# A nanobody against PqqD, mutant by mutant

The target is pyrroloquinoline quinone biosynthesis protein D (PqqD) from Methylacidiphilum. Its binding site combines a strand, a group of helices and the adjoining loops.

Target sequence: MEGAELKRVEIPDWICYERFENEMILLDPTTWNYYRLDSYGGVLWEKLSSLKGDVEALKRWVGEHFDGDPRQMQSDIDRFVKQLIESGLLLLPSDLDRVQCK

The binder is a 124-residue nanobody, starting from this sequence: DVQLVESGGGLVQPGGSLRLSCAASGFTFSDYVMSWFRQAPGKEREFIGAIKSDEDPIYYAVSEKGRFTISRDNSKNTLYLQMNSLRPEDTAVYYCAAVDESRWPGSLIVDEYWGQGTLVTVSS

Co-folded model of the target and the binder:
């Protein structure tokens, strides 16, 4: 489901990240993988982190701070978030875990 | 070898215009998202905008609304930034950057290429 349903994510406590010059570098110490984001991706990561994983707030912020096709910008954010979830750099919200506890 | 070379910077009076170019080589230009950034003295590097390979969609920082236009000519491997109504706070080094479109934004493995920058000075 492209982009639908992703309202929040969690940023794992163990993911280390740092801006080095113009790059955002992420380290996952559980896998020892390094990741480098392009500069716009780094902007998105930092803002998402400051918004505590609130993807809808990130979309609003981007719409307020950038001019462009809103559907394309939101779709780009959804692909960004999905890619990071698939790599374990972002986690689905704990609400999905509570469904299993029922 | 990948190269991005910015040109067109210089000294301009407030209210003036400049057109920056970014000549690209060493990769298939039409496969890349091209972006402009700037960095004023003592400030963080600031995203200006991006343009995808089909020249649509284009992203612009709202603070530059209506003053800056990004374009590209894929046949000439060149990215452009038209800047109008320049103000002293536009003084900065302007950089172009390139990322493979299939991996943008926020690709997990990023070959993000950068130019050396071109200085724009807006002074009365």
């Amino acid at each position: 489901m492209e982009g639908a349903e992703l309202k929040r994510v969690e940023i794992p406590d163990w993911i280390c990240y740092e801006r080095f010059e113009n790059e955002m570098i992420l380290l996952d110490p559980t896998t020892w993988n390094y990741y480098r984001l392009d500069s716009y991706g780094g902007v998105l990561w930092e803002k998402l982190s400051s918004l505590k994983g609130d993807v809808e707030a990130l979309k609003r912020w981007v719409g307020e701070h950038f001019d462009g096709d809103p559907r394309q910008m939101q779709s780009d954010i959804d692909r960004f978030v999905k890619q990071l979830i698939e790599s374990g750099l972002l986690l689905l919200p704990s609400d999905l875990d509570r469904v299993q506890c029922k | 070898d990948v190269q991005l070379v910015e040109s067109g910077g210089g000294l301009v009076q407030p209210g003036g215009s400049l057109r920056l170019s970014c000549a690209a080589s060493g990769f298939t230009f039409s496969d890349y998202v091209m972006s402009w950034f700037r960095q004023a003295p003592g400030k963080e590097r600031e995203f200006i905008g991006a343009i995808k390979s089909d020249e649509d969609p284009i992203y612009y920082a709202v603070s530059e609304k209506g003053r800056f236009t990004i374009s590209r000519d894929n046949s000439k491997n060149t990215l452009y930034l038209q800047m109008n109504s320049l103000r002293p706070e536009d003084t900065a080094v302007y950089y172009c950057a390139a990322v493979d479109e299939s991996r943008w934004p926020g690709s997990l493995i990023v070959d993000e290429y950068w130019g050396q920058g071109t200085l724009v000075t807006v002074s009365s």

Numbering is sequential along each chain, with no antibody scheme. All structures and outcomes here come from computed models of the interface, not from measurements.

At the start, the binder's CDR3 loop lies along target residues Tyr35 to Tyr40 and reaches the helix bearing Asp76 and Gln83. CDR2 meets that same helix, while the framework touches the target's Asn22, Ser39, Tyr40 and His65 to Asp67. Every mutation is in the binder, and each mutant is built on and compared with the incumbent, the best design so far.

## CDR3 and CDR2 around the target's Asp38, Tyr40 and Asp76

With Y59R and G106R, predicted binding weakens. In the incumbent, binder Tyr59 rests against the target's Tyr40 and Met73 and hydrogen-bonds to its Asp76, while the backbone of binder Gly106 bonds to target Asp38. The mutant cannot be placed reliably, so its contacts are unknown and neither arginine can be singled out.

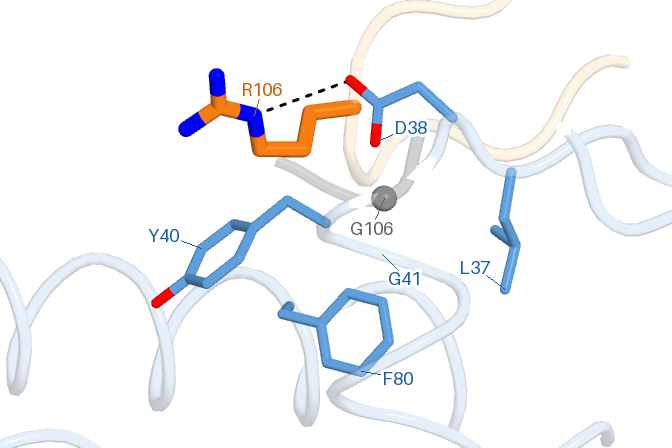
G106R near the target's Leu37, Asp38 and Tyr40, with the old side chain in gray, the new one in orange and target residues in blue. Each close-up shows one of several predicted models, with close polar atoms joined by dashes; the text counts only contacts that most of the models share.

In terms of predicted binding, W104F with G106L is a step backward. The binder's Trp104 originally leans on target Tyr40, close to where Gly106 meets target Asp38. No trustworthy arrangement emerges for the mutant. A smaller ring might cover less surface, and leucine might crowd the loop, but the pair cannot separate these possibilities.

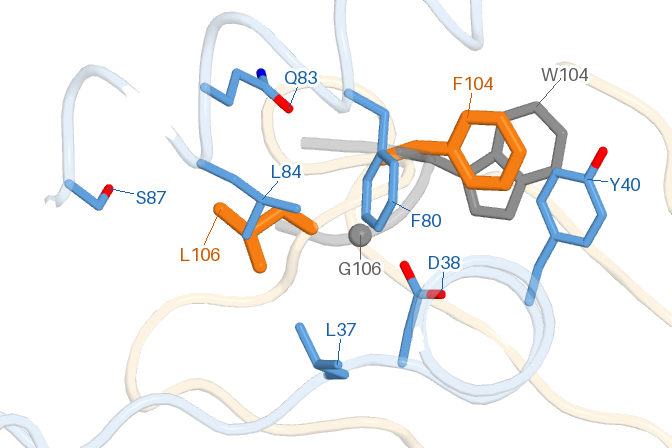
W104F and G106L, with the target's Asp38, Tyr40, Phe80 and Gln83.

According to the prediction, P105S with S107G makes the binder worse at holding the target. Binder Pro105 sits against the target's Tyr40, Leu44 and Asp76, whereas Ser107 only grazes the site. The new geometry is uncertain. Removing a proline and adding a glycine both free the backbone, which could make the loop costlier to order.

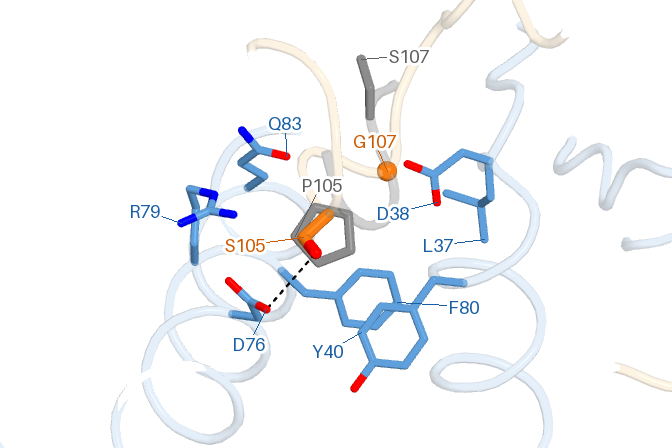
P105S and S107G among the target's Asp38, Tyr40, Asp76 and Gln83.

The mutant carrying G106E and L108I shows poorer computed binding. The incumbent's Leu108 touches the target's Tyr35, Gln83, Leu84 and Ser87 and shares a backbone hydrogen bond with its Arg36. Glutamate would bring a negative charge toward target Asp38, but with two mutations and no dependable model, the cause stays open.

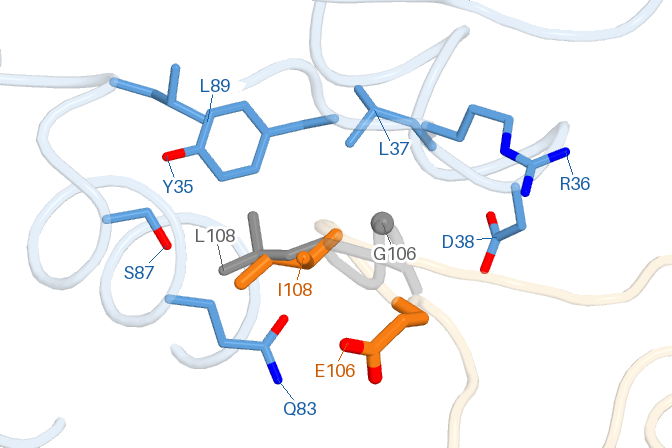
G106E and L108I beside the target's Tyr35, Arg36, Asp38 and Ser87.

With P105F alone, modelled binding weakens. Proline's compact ring fits among the target's Tyr40, Leu44 and Asp76, and the phenylalanine mutant finds no convincing placement. Since both residues are nonpolar, hydrophobicity seems insufficient here: size or backbone shape probably matters too.

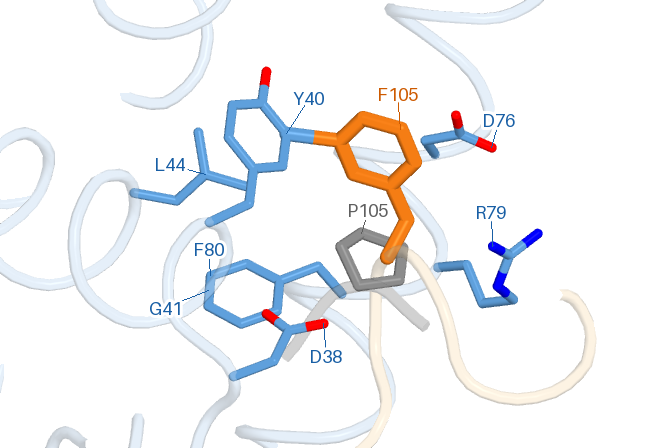
P105F, with the target's Tyr40, Leu44, Asp76 and Phe80.

For predicted binding, K52Y is neither a gain nor a loss. Binder Lys52 forms a salt bridge with target Asp76 but also lies near the positive charge of target Arg79. Tyrosine offers Asp76 a neutral hydrogen bond instead, and the backbone of binder Trp104 gains a bond to Arg79. Lost attraction and relieved repulsion may roughly cancel. The incumbent keeps its lysine.

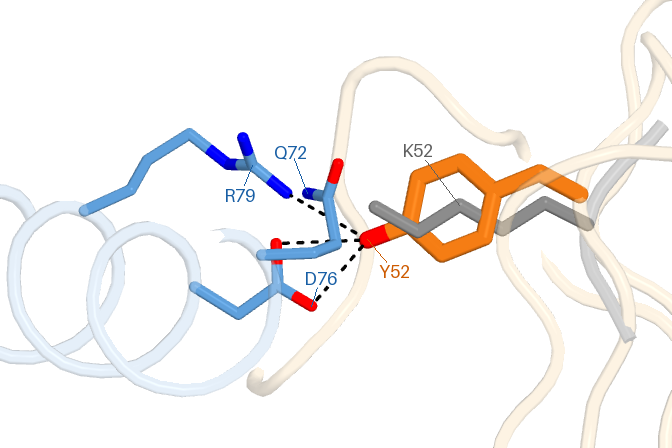
K52Y beside the target's Gln72, Asp76 and Arg79.

P105F together with V110T is predicted to loosen the binder's hold. Besides replacing the proline, this puts a polar group at position 110, where valine lies against the target's Leu37 and Asp38. The new contacts cannot be assigned. Because P105F is unfavorable by itself, the result says little about threonine.

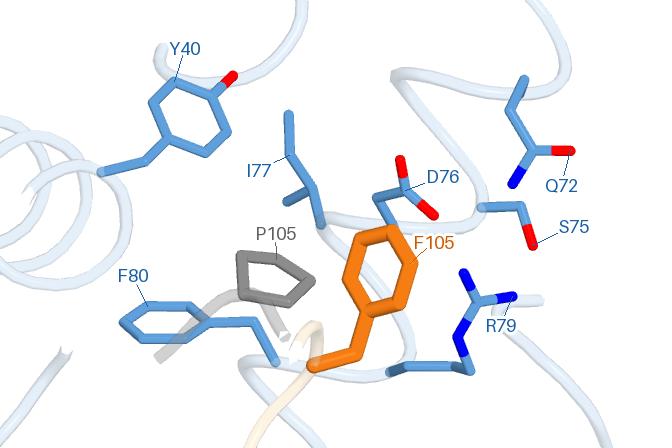
P105F in the mutant laid onto the earlier design's pose, with the target's Tyr40, Asp76, Arg79 and Phe80.

The W104F mutant shows poorer predicted binding. Tryptophan's contact with target Tyr40 gives way to a complex too uncertain to read. With Gly106 untouched this time, the loss belongs to position 104, suggesting that the larger indole supplies surface or loop support that a phenyl ring cannot.

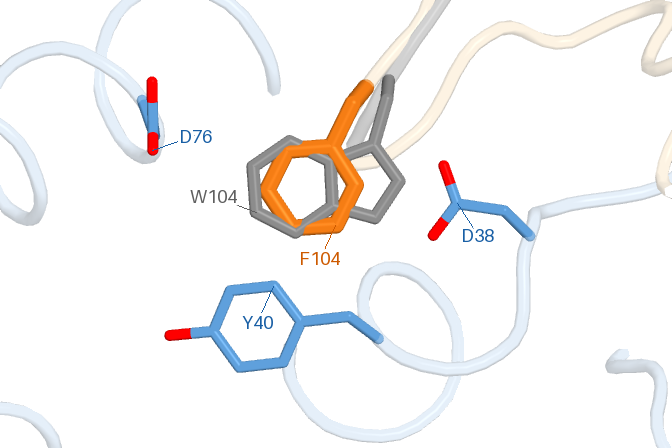
W104F near the target's Asp38, Tyr40 and Asp76.

## CDR3 along the target's Tyr35 to Asp38

With V110Q, computed binding holds steady. Valine's contacts with the target's Leu37 and Asp38 are exchanged for a hydrogen bond from the binder backbone to target Arg36. Binder Pro57 also meets target Asp69, and the Trp104 backbone bonds to target Arg79. These changes appear to balance, and the starting design remains the incumbent.

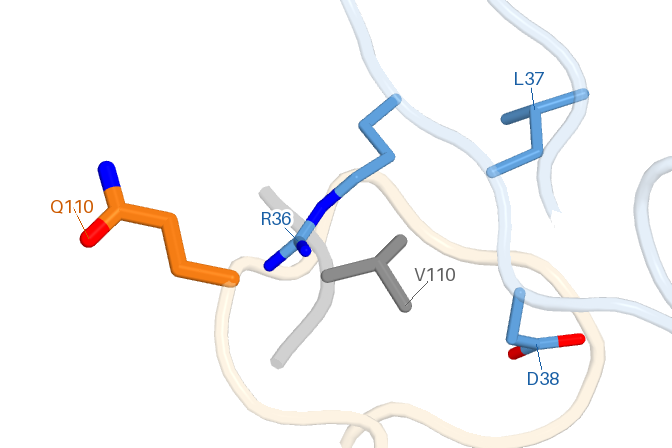
V110Q alongside the target's Arg36, Leu37 and Asp38.

In terms of predicted binding, L108D is an improvement over the incumbent. Of leucine's partners, aspartate keeps only target Tyr35, so its own contacts do not explain the gain. Elsewhere, binder Trp104 bonds through its backbone to target Arg79, Pro105 reaches target Phe80, and Gly106 pairs with the backbone of target Asp38. The loop may settle better without leucine. L108D is carried forward.

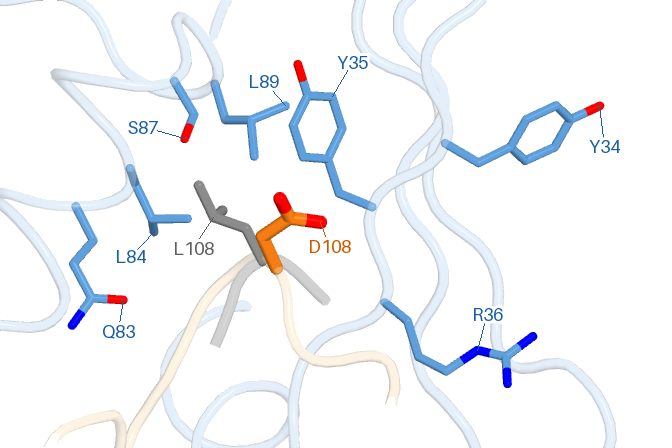
L108D among the target's Tyr35, Arg36, Leu84 and Ser87.

According to the prediction, S102E with G106L makes the binder far worse at holding the target. Binder Ser102 has no stable partner on the target, while Gly106 is hydrogen-bonded to target Asp38. The mutant has no reliable placement. Suspicion falls on leucine, given the earlier Gly106 replacements, although the added charge may contribute.

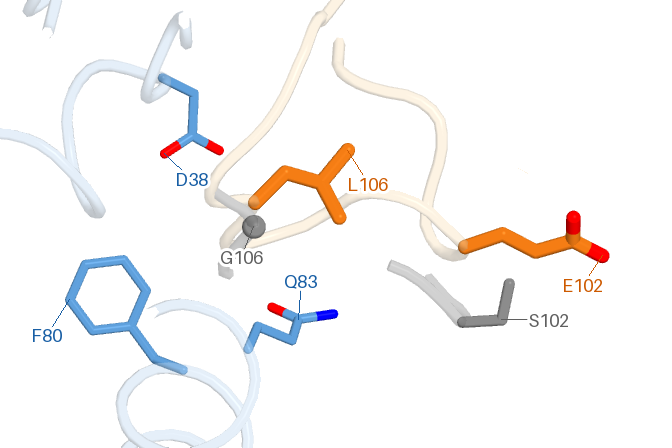
S102E and G106L, with the target's Asp38, Phe80 and Gln83.

The I109N mutant shows better modelled binding. Binder Ile109 pairs with the backbone of target Arg36 and touches target Asp38. Asparagine keeps the pairing, lies against Arg36 and extends the hydrogen bonding to it, while binder Asp111 gains a salt bridge to the same arginine. A small amide seems well suited to this polar strand edge.

Farther away, binder Arg45 loses a bond to the backbone of target Asn22, but like charges also separate: Arg45 from target Arg19, and binder Glu112 from target Asp38. I109N joins L108D in the incumbent.

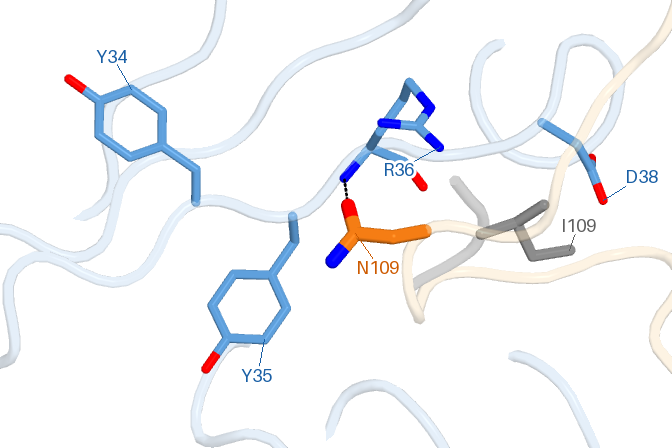
I109N beside the target's Tyr34, Tyr35, Arg36 and Asp38.

With R103K and D108T, predicted binding is about level. Binder position 103 only brushes the target with either side chain. Asp108, by now just skimming target Arg36, becomes a threonine resting on target Tyr35. Hydrogen bonds appear from binder Arg45 to target Asn22 and from the Val110 backbone to target Arg36. Perhaps offsetting this, CDR3 loses contact with the target's Phe80 and Leu84 and its backbone pairing with target Asp38, which binder Glu112 again approaches. Neither mutation is kept.

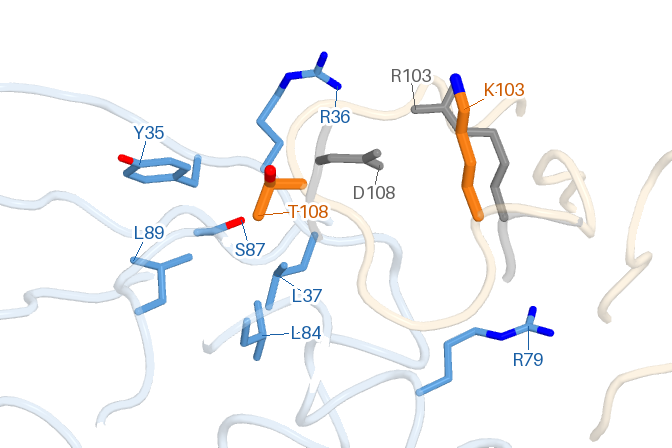
R103K and D108T, with the target's Tyr35, Arg36, Arg79 and Leu84.

## CDR2 and CDR3 across the helices and strand

In computed binding, K52D with N109R is a long step backward. Binder Asp52 has no steady contact where lysine made a salt bridge to target Asp76, as one might expect of two acids. Binder Arg109 retains the backbone pairing with target Arg36 but loses asparagine's other interactions there. Both mutations give a residue the same charge as its target partner, and either could drive the loss, despite new CDR3 contacts with the target's Tyr35 and Phe80.

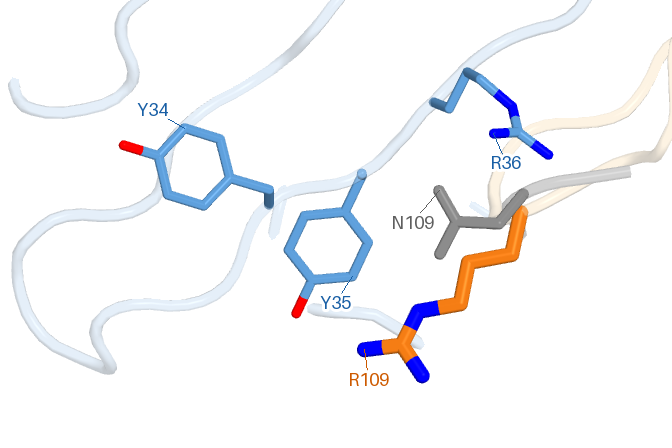
N109R alongside the target's Tyr34, Tyr35 and Arg36.

G106L with N109D is predicted to leave the binder much less able to hold the target. In the incumbent, Gly106 and Asn109 hydrogen-bond to the target's Asp38 and Arg36, respectively. The mutant's position is unresolved. G106L has already appeared in unfavorable pairs, so this is no clean test of aspartate at 109.

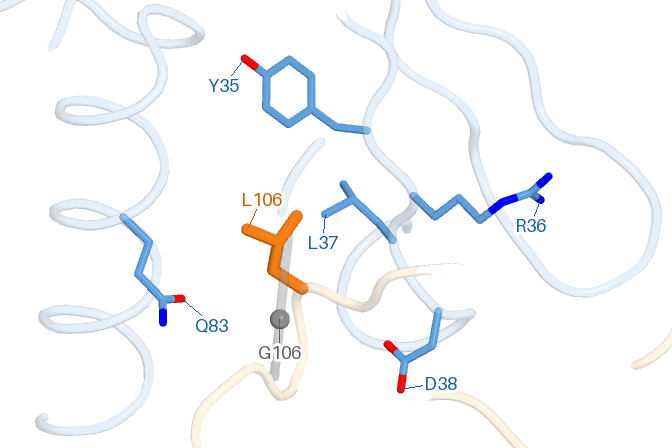
G106L near the target's Arg36, Leu37, Asp38 and Gln83.

The mutant with D56T and D108P shows better predicted binding. Binder position 56 makes no lasting target contact before or after. Pro108, however, replaces a glancing touch on target Arg36 with a seat among the target's Tyr35, Leu37, Leu84 and Leu89. Its nonpolar ring plausibly suits this hydrophobic patch while stiffening the loop, though no mutant separates it from D56T.

The neighbors adjust: binder Asn109 gains contact with target Tyr35, and Pro105 leaves target Phe80 and takes over from Ser107 in bonding to target Gln83. Gly106 loses its pairing with the backbone of target Asp38 but still hydrogen-bonds to that residue. Both mutations are carried forward.

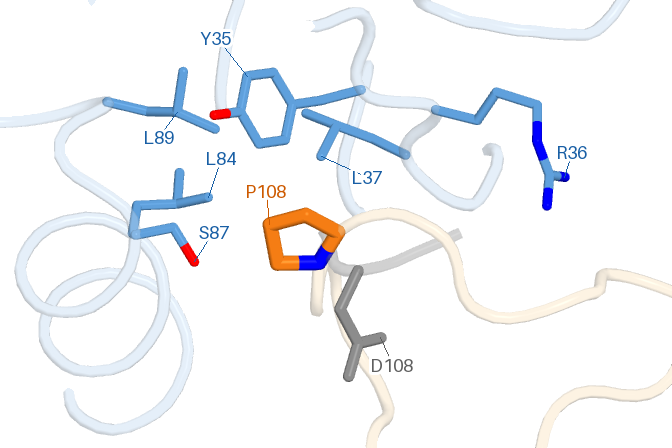
D108P among the target's Tyr35, Leu37, Leu84 and Leu89.

With Y59M and N109Y, modelled binding weakens. Binder Met59 keeps the target's Tyr40 and Met73 and adds its Phe66, but loses tyrosine's hydrogen bond to target Asp76. Binder Tyr109 still touches target Tyr35 but no longer bonds to target Arg36. Binder Phe47 also parts from target Tyr40, and Pro108 from target Leu37. Lost hydrogen bonding at either mutated position could be responsible.

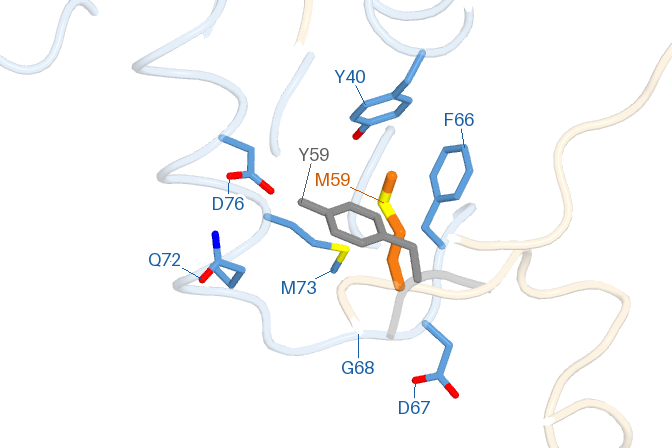
Y59M, with the target's Tyr40, Phe66, Met73 and Asp76.

In terms of predicted binding, G106D is a large step back from the incumbent. Glycine's backbone bonds to target Asp38, whereas the aspartate mutant yields no credible complex. Charge repulsion may contribute, but mutants with arginine, leucine or glutamate here also fare poorly, albeit alongside other mutations. The likelier common cause is a lack of room, or a backbone turn that needs glycine.

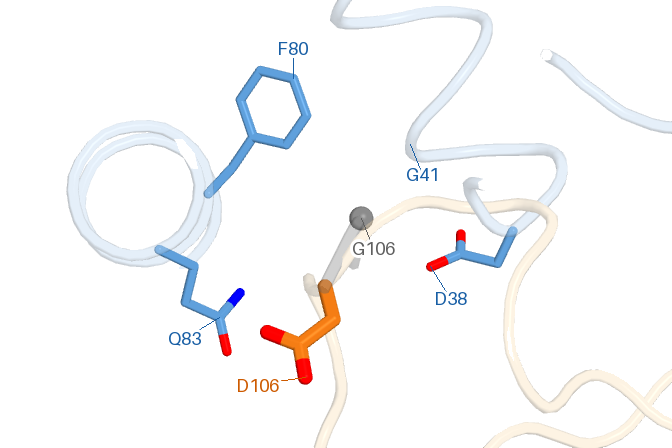
G106D in the mutant laid onto the earlier design's pose, with the target's Asp38, Gly41, Phe80 and Gln83.

## The whole interface

The best design carries D56T, L108P and I109N relative to the start. Its predicted binding is far better than the starting design's, and its interface is modelled with moderate confidence.

Final sequence: DVQLVESGGGLVQPGGSLRLSCAASGFTFSDYVMSWFRQAPGKEREFIGAIKSDETPIYYAVSEKGRFTISRDNSKNTLYLQMNSLRPEDTAVYYCAAVDESRWPGSPNVDEYWGQGTLVTVSS

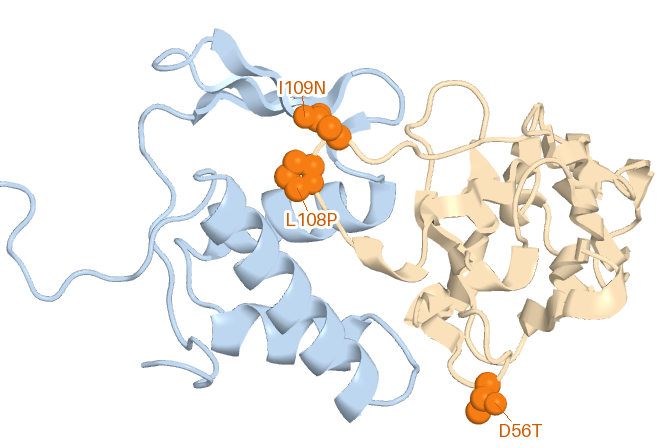
The final complex, with the target in pale blue, the binder in pale orange and side chains that differ from the start as orange spheres.

The predictions favor a closely fitted CDR3. It has a broad aromatic, Trp104, against target Tyr40, a compact Pro105 between the target's helices, and Gly106 with its backbone at target Asp38. At binder position 108, the best design sets proline on the hydrophobic patch around target Leu37 and Leu84, although aspartate's advantage over leucine suggests that loop shape counts as well. At 109, a small neutral amide is favored for hydrogen bonding to target Arg36, supported by the salt bridge from binder Asp111.

Outside CDR3, the favored designs offer target Asp76 polar partners: Tyr59, and either lysine or tyrosine at 52. Framework residues Phe37, Arg45, Phe47, Tyr60 and Val62 complete the modelled interface, but their alternatives are untested.

The predictions argue against adding a side chain at 106, shrinking the ring at 104 or adding bulk at 105. Less directly, since the evidence comes from paired mutations, they also disfavor loosening the loop, facing the target's Asp76 or Arg36 with a like charge, and giving up the hydrogen bonds to those residues.